# Side-chain replacements in a minibinder against TusA

The surface this binder covers on TusA, a sulfur carrier protein from Methanocorpusculaceae, is made of helices and the loops beside them. One helix presents a nonpolar stretch of proline, isoleucine and leucine, with charged side chains nearby.

The target sequence: MTETLDITGKVCPICLLAVDKELKKLSSGEELVVVCDHAPAATASIPEYCENRNHRCSVKMIENGLWEISITKN

The starting minibinder, 90 residues long: SEIIDADDEELLREIGRVVRVDAEGNRIVWIGPARFDNFRRVFIIAIMVREGDRALIAVVGQHFKSRRAAERYVDDNYERLVAEVRAALQ

A model of the two together, with the target as the first chain:
Amino acid sequence: MTETLDITGKVCPICLLAVDKELKKLSSGEELVVVCDHAPAATASIPEYCENRNHRCSVKMIENGLWEISITKN
Amino acid sequence: SEIIDADDEELLREIGRVVRVDAEGNRIVWIGPARFDNFRRVFIIAIMVREGDRALIAVVGQHFKSRRAAERYVDDNYERLVAEVRAALQ
Repeated sequence: MTETLDITGKVCPICLLAVDKELKKLSSGEELVVVCDHAPAATASIPEYCENRNHRCSVKMIENGLWEISITKN
Repeated sequence: SEIIDADDEELLREIGRVVRVDAEGNRIVWIGPARFDNFRRVFIIAIMVREGDRALIAVVGQHFKSRRAAERYVDDNYERLVAEVRAALQ
């Protein structure tokens, strides 16, 4: 099951909190796809959060200033 | 703004550096540069207000040109900032 979350327009720490809130609704193995336009969140905070919890995380810049982060919940 | 479990210590450590904590557990969790366009940096304040086992974390709408300006704003306005965020939690 894949869910999507659009956090464009948000900045840290709100970006991370929104991701955490959505992941808590998911079960192990489910996927969250996040769209984010805040570089510190997309390139650092969200990946680091995922590493700390052993979530699978990949980051793709889909256009200038816009990232897609694919997270598979551990 | 987001409501979280105030006892989620792992998340609290991850959302940002704690700059100030008062006796009630309200805290300034981040005063750091933010980018609102490609490379411009301003400092913003995120404040956590605790009520029981819940907390509301909000970004203060004012932007600052330096860390010291942000810190002085907190020193001068702390009680008002806490009250405004607490009102939104209700």

All structures and binding effects here are computed estimates, untested by experiment. Each step makes one or more replacements in the template, meaning the best design so far.

Step 1. Two binder strands change together: Ile4 to Phe and Ile44 to Trp. Ile4 only grazes target Leu17, and Ile44 hardly reaches target Cys12. As long as both replacements are included, the binder is predicted to outbind the starting design by a wide margin, and it becomes the template. Phe4 lies against target Ile14 and Leu17, and Trp44 against Cys12 and Pro13. The binder also shifts: its Val59 takes over from Ala46 on target Pro13, and its His63 meets target Val11 and hydrogen bonds to the backbone of Cys12. The rings probably cover nonpolar surface that the isoleucines could not reach, though this step cannot divide the credit between them.

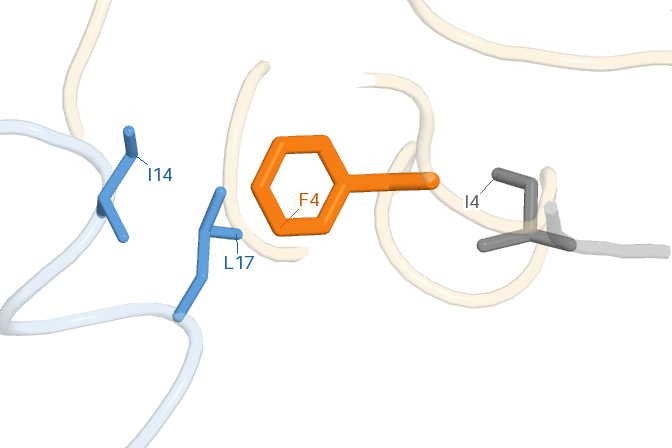
Ile4 to Phe beside target Ile14 and Leu17, with the old binder laid onto the new pose, the old side chain gray, the new one orange and target residues blue. Each close-up shows one of several predicted models, with close polar atoms joined by dashes; the discussion ignores those that don't recur across predictions.

Step 2. Asp8 to Ser changes a residue in the binder's first helix that rests on target Leu17, close to the like charge of target Asp20. In this variant, predicted recognition of the target is far better, and Ser8 joins the template. The serine just brushes target Leu17 and Lys24, and a salt bridge between binder Arg35 and target Glu48 disappears. Since the design improves while losing contacts, relief of repulsion between the two aspartates is the likely reason.

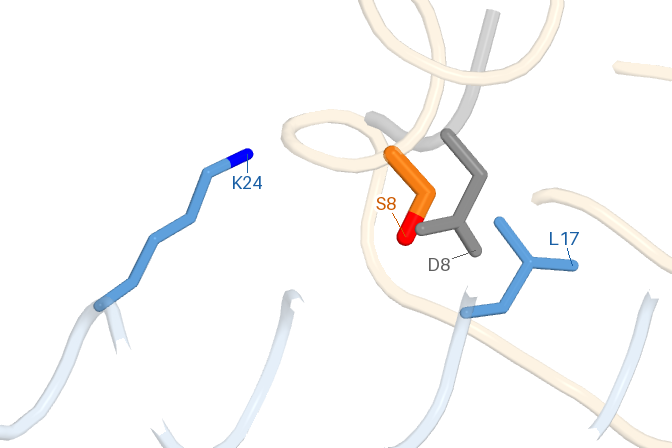
Asp8 to Ser, with target Leu17 and Lys24.

Step 3. Leu11 to Gln alters the same helix, where the leucine nestles among target Leu16, Leu17, Asp20 and Tyr49. If this replacement is made, binding is expected to be compromised, so the template keeps leucine. Gln11 retains Leu17 and Tyr49 and hydrogen bonds to target Arg53, while binder Glu10 gains a salt bridge to target Lys24. These polar links apparently do not repay the lost packing and the cost of putting an amide on a largely nonpolar patch.

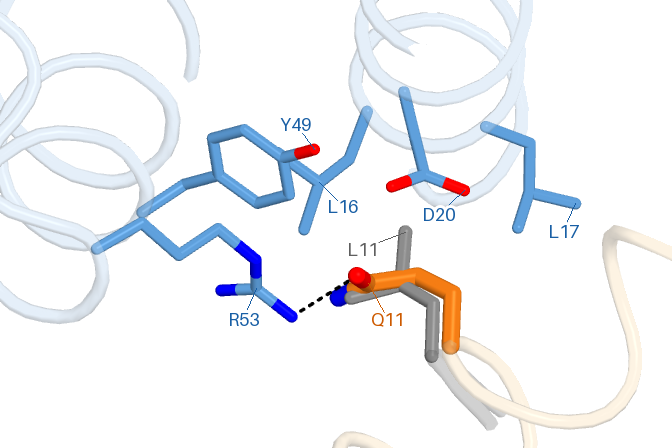
Leu11 to Gln, with target Leu16, Leu17, Asp20, Tyr49 and Arg53.

Step 4. Arg35 to Val shortens a side chain on the binder's third strand that leans on target Pro40. Carrying valine, the binder is essentially unchanged in predicted binding, and the template stands. Val35 also touches Pro40, which suggests that this contact needs neither the length nor the charge of arginine.

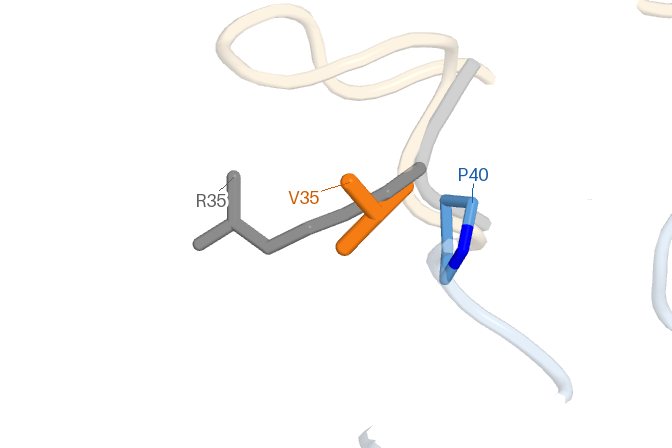
Arg35 to Val beside target Pro40.

Step 5. Leu89 to Met falls in the binder's second helix, at a position with no lasting target contact. With this replacement included, the binder is predicted to track the template closely, and Leu89 stays. Methionine finds no steady partner on the target either, as one might expect of a conservative swap outside the interface.

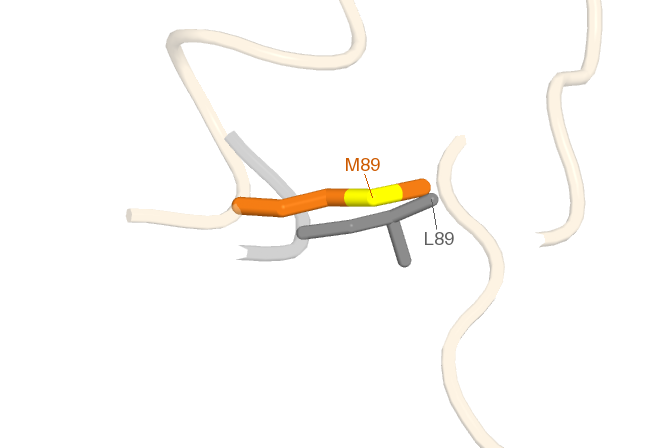
Leu89 to Met, with no target residue near enough to draw.

Step 6. Ser8 to Trp puts the largest side chain where serine lightly touches target Leu17 and Lys24. In the tryptophan variant, modelled recognition is far poorer, and the template keeps serine. Trp8 presses against target Leu17, Asp20 and Lys21 and hydrogen bonds to the backbone of Leu17. Added contact need not be favorable: the ring may crowd the target helix or keep water from its charged side chains.

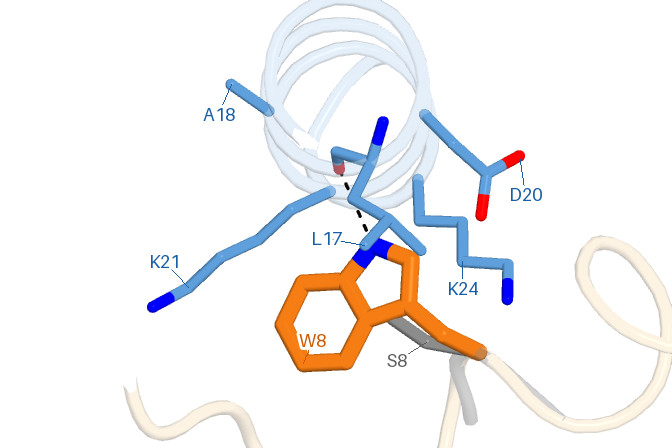
Ser8 to Trp, with target Leu17, Ala18, Asp20, Lys21 and Lys24.

Step 7. Arg35 to Phe places an aromatic ring where the binder's arginine meets target Pro40. If this swap is made, predicted binding is practically untouched, and it is not carried forward. Phe35 sits against the same proline, so a ring seems to offer nothing beyond what the carbon chain of arginine already supplies.

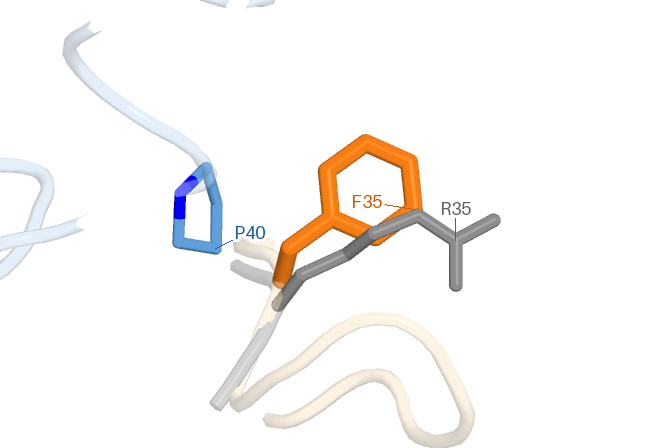
Arg35 to Phe beside target Pro40.

Step 8. Arg80 to Glu reverses a charge on the binder's second helix, where the arginine has no stable contact with TusA. Carrying glutamate, the binder is about level with the template in computed binding, and Arg80 remains. Glu80 does not engage the target either, so the charge here probably matters little to the interface.

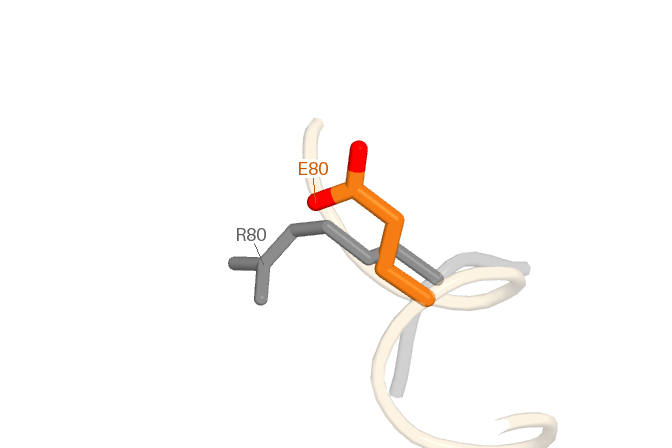
Arg80 to Glu, with no target residue close enough to show.

Step 9. Glu14 to Gln neutralizes a residue in the binder's first helix that forms a salt bridge with target Arg53. With glutamine in place, the binder is expected to keep pace with the template, which retains Glu14. Gln14 hydrogen bonds to the same arginine, and that bond plausibly makes up for the lost charge pair.

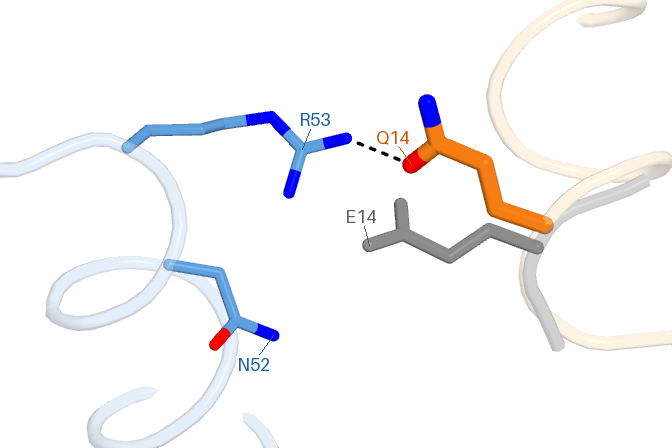
Glu14 to Gln, with target Asn52 and Arg53.

Step 10. Ile28 to Val trims one carbon from a residue on the binder's third strand that makes no persistent target contact. In this variant, predicted recognition is intact, and the template stays as it is. Val28 likewise lacks a target partner, and as another beta-branched residue it probably suits the strand about as well.

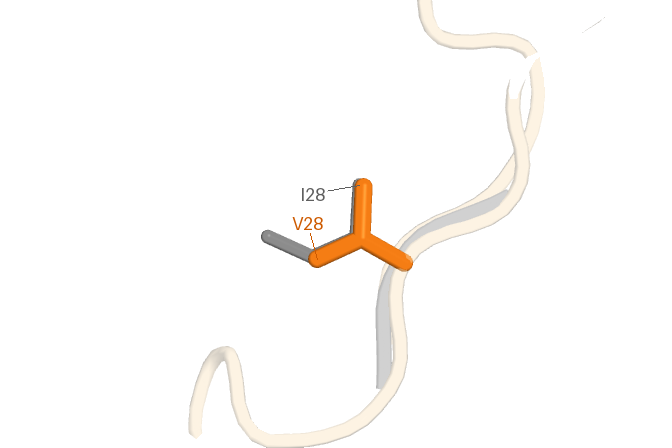
Ile28 to Val, with no target residue within drawing range.

Step 11. Trp44 to Leu changes the binder residue that, in the current template, lies over target Pro13. If this replacement is made, binding is predicted to be severely compromised, so tryptophan stays. Leu44 still touches Pro13, and the contact partner alone therefore does not explain the drop. A broad aromatic face often stacks well on a proline ring, and a smaller, branched side chain may be unable to reproduce that fit. The same reading suits the isoleucine of the starting design.

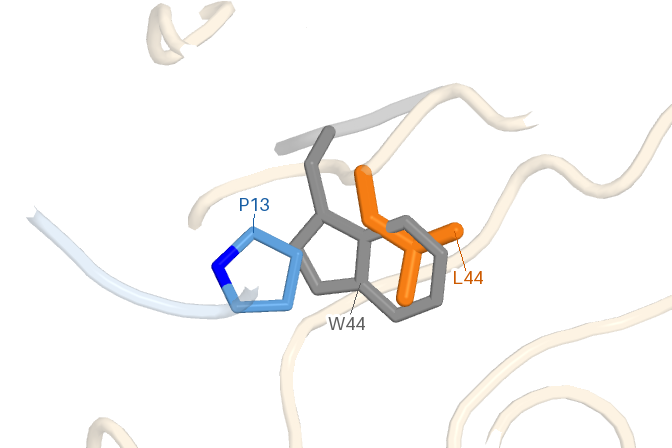
Trp44 to Leu beside target Pro13.

Step 12. Arg35 to Lys keeps the positive charge on the binder residue next to target Pro40. Carrying lysine, the binder shows about the same predicted binding as the template, which keeps arginine. Lys35 preserves the proline contact, as valine and phenylalanine do, so this position appears to accept quite different side chains.

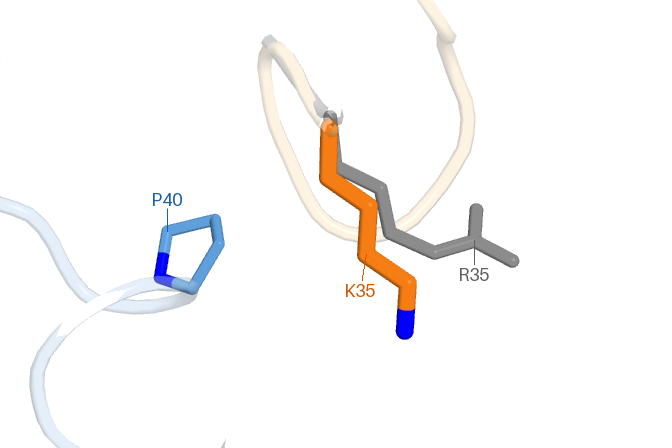
Arg35 to Lys beside target Pro40.

Step 13. Phe4 to Tyr comes together with Arg35 to Lys. In the template, Phe4 covers target Ile14 and Leu17, and Arg35 adjoins target Pro40. As long as this pair is included, the binder is expected to underperform the template, and neither replacement is kept. Both new residues hold the same partners as the old. Because Lys35 alone makes little difference in step 12, tyrosine is the likely cause, perhaps because its hydroxyl is poorly accommodated beside nonpolar side chains.

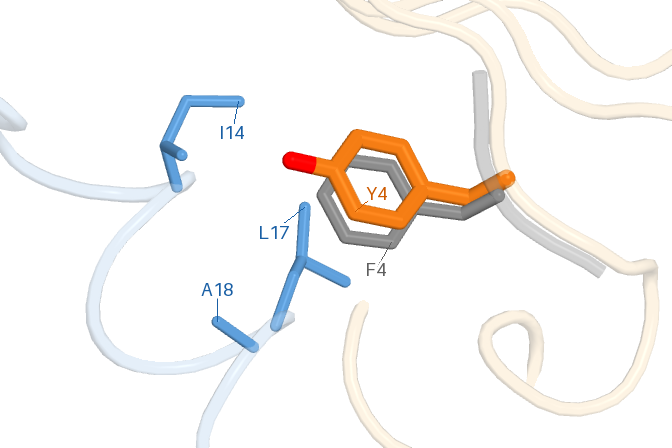
Phe4 to Tyr, with target Ile14, Leu17 and Ala18.

Step 14. Ser8 to Tyr enlarges the binder residue that skims target Leu17 and Lys24. In the tyrosine variant, computed recognition is much poorer, and serine stays. Tyr8 lies against target Leu17, Asp20 and Lys21, and binder Glu14 picks up a hydrogen bond to target Asn52. The result echoes tryptophan and supports the idea that this charged edge of the site takes bulky rings badly.

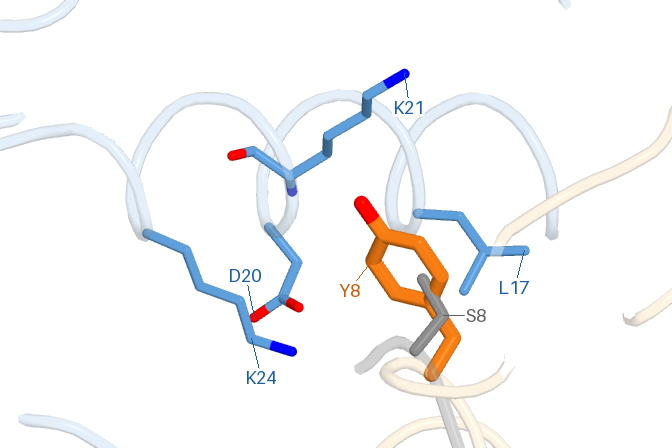
Ser8 to Tyr, with target Leu17, Asp20, Lys21 and Lys24.

Step 15. Phe4 to Ala removes the binder ring that spans target Ile14 and Leu17. If the ring is removed, modelled binding suffers, so the template retains it. Ala4 scarcely reaches Leu17, and binder Arg35 also loses its contact with target Pro40. Lost nonpolar packing is the simplest explanation. Taken with the tyrosine result, it suggests that this position needs both size and a nonpolar tip.

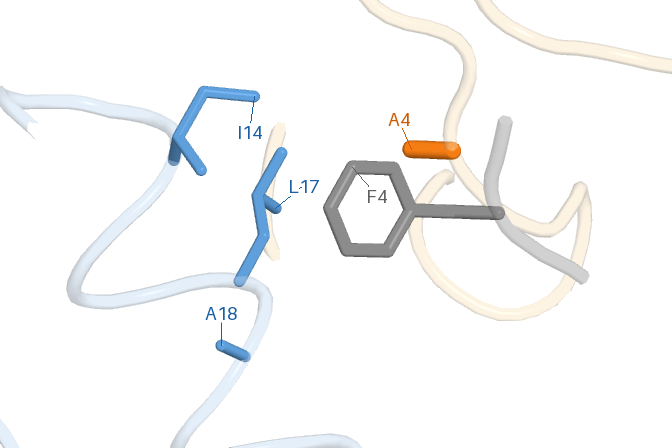
Phe4 to Ala, with target Ile14, Leu17 and Ala18.

Step 16. Phe36 to Ala removes a ring on the binder's third strand that makes glancing contact with target His38 and Pro40. Carrying alanine, the binder is improved in predicted binding and becomes the template. Ala36 touches the same two residues just as lightly, but its neighbors gain contacts: binder Asp37 hydrogen bonds to target His38, and binder Phe39 settles on target Ala39 and Pro40. The smaller side chain may give this stretch of the binder room to fit more closely.

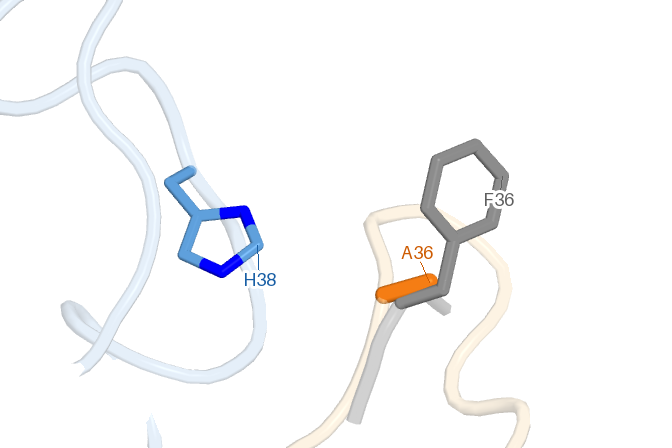
Phe36 to Ala beside target His38.

Step 17. Ile15 to Ser changes a residue in the binder's first helix that sits against target Leu16. With serine included, the binder is predicted to fall short of the template, and Ile15 stays. Ser15 makes no lasting target contact, probably because it is too short and polar to pair with the leucine.

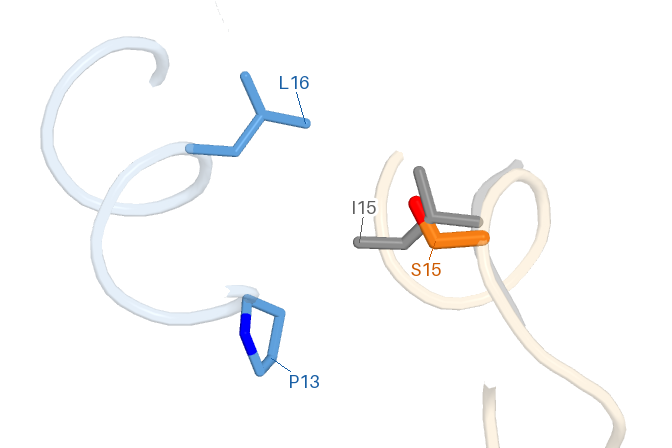
Ile15 to Ser, with target Pro13 and Leu16.

The best design overall carries Ile4 to Phe, Asp8 to Ser, Phe36 to Ala and Ile44 to Trp. Its predicted binding is far better than that of the starting design, and its interface is modelled with confidence.

Its sequence: SEIFDADSEELLREIGRVVRVDAEGNRIVWIGPARADNFRRVFWIAIMVREGDRALIAVVGQHFKSRRAAERYVDDNYERLVAEVRAALQ

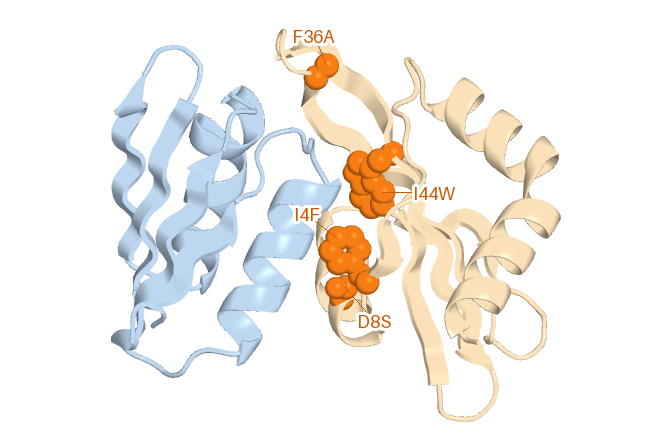
The whole final complex, with the target pale blue, the binder pale orange and the side chains that differ from the start shown as orange spheres.

Against this target, the predictions favor a binder that covers the nonpolar stretch of Pro13, Ile14, Leu16 and Leu17. On the binder, that means tryptophan at position 44 over target Pro13, phenylalanine at 4 across target Ile14 and Leu17, and aliphatic side chains at 11 and 15 against target Leu16. Binder Val59 and His63 add contacts nearby in the model, although neither is varied here.

Around that patch, the predictions favor small residues at two binder positions: serine at 8, near the target's charged edge, and alanine at 36, which seems to let binder Asp37 and Phe39 reach the target from His38 to Pro40. Binder position 35 accepts arginine, lysine, valine or phenylalanine, and position 14 can meet target Arg53 with glutamate or glutamine. The replacements tried outside the interface, at 28, 80 and 89, make little predicted difference.

The models argue against a negative charge or a bulky ring at binder position 8, polar side chains at 11 and 15, an added hydroxyl at 4, and smaller aliphatic residues in place of the rings at 4 and 44.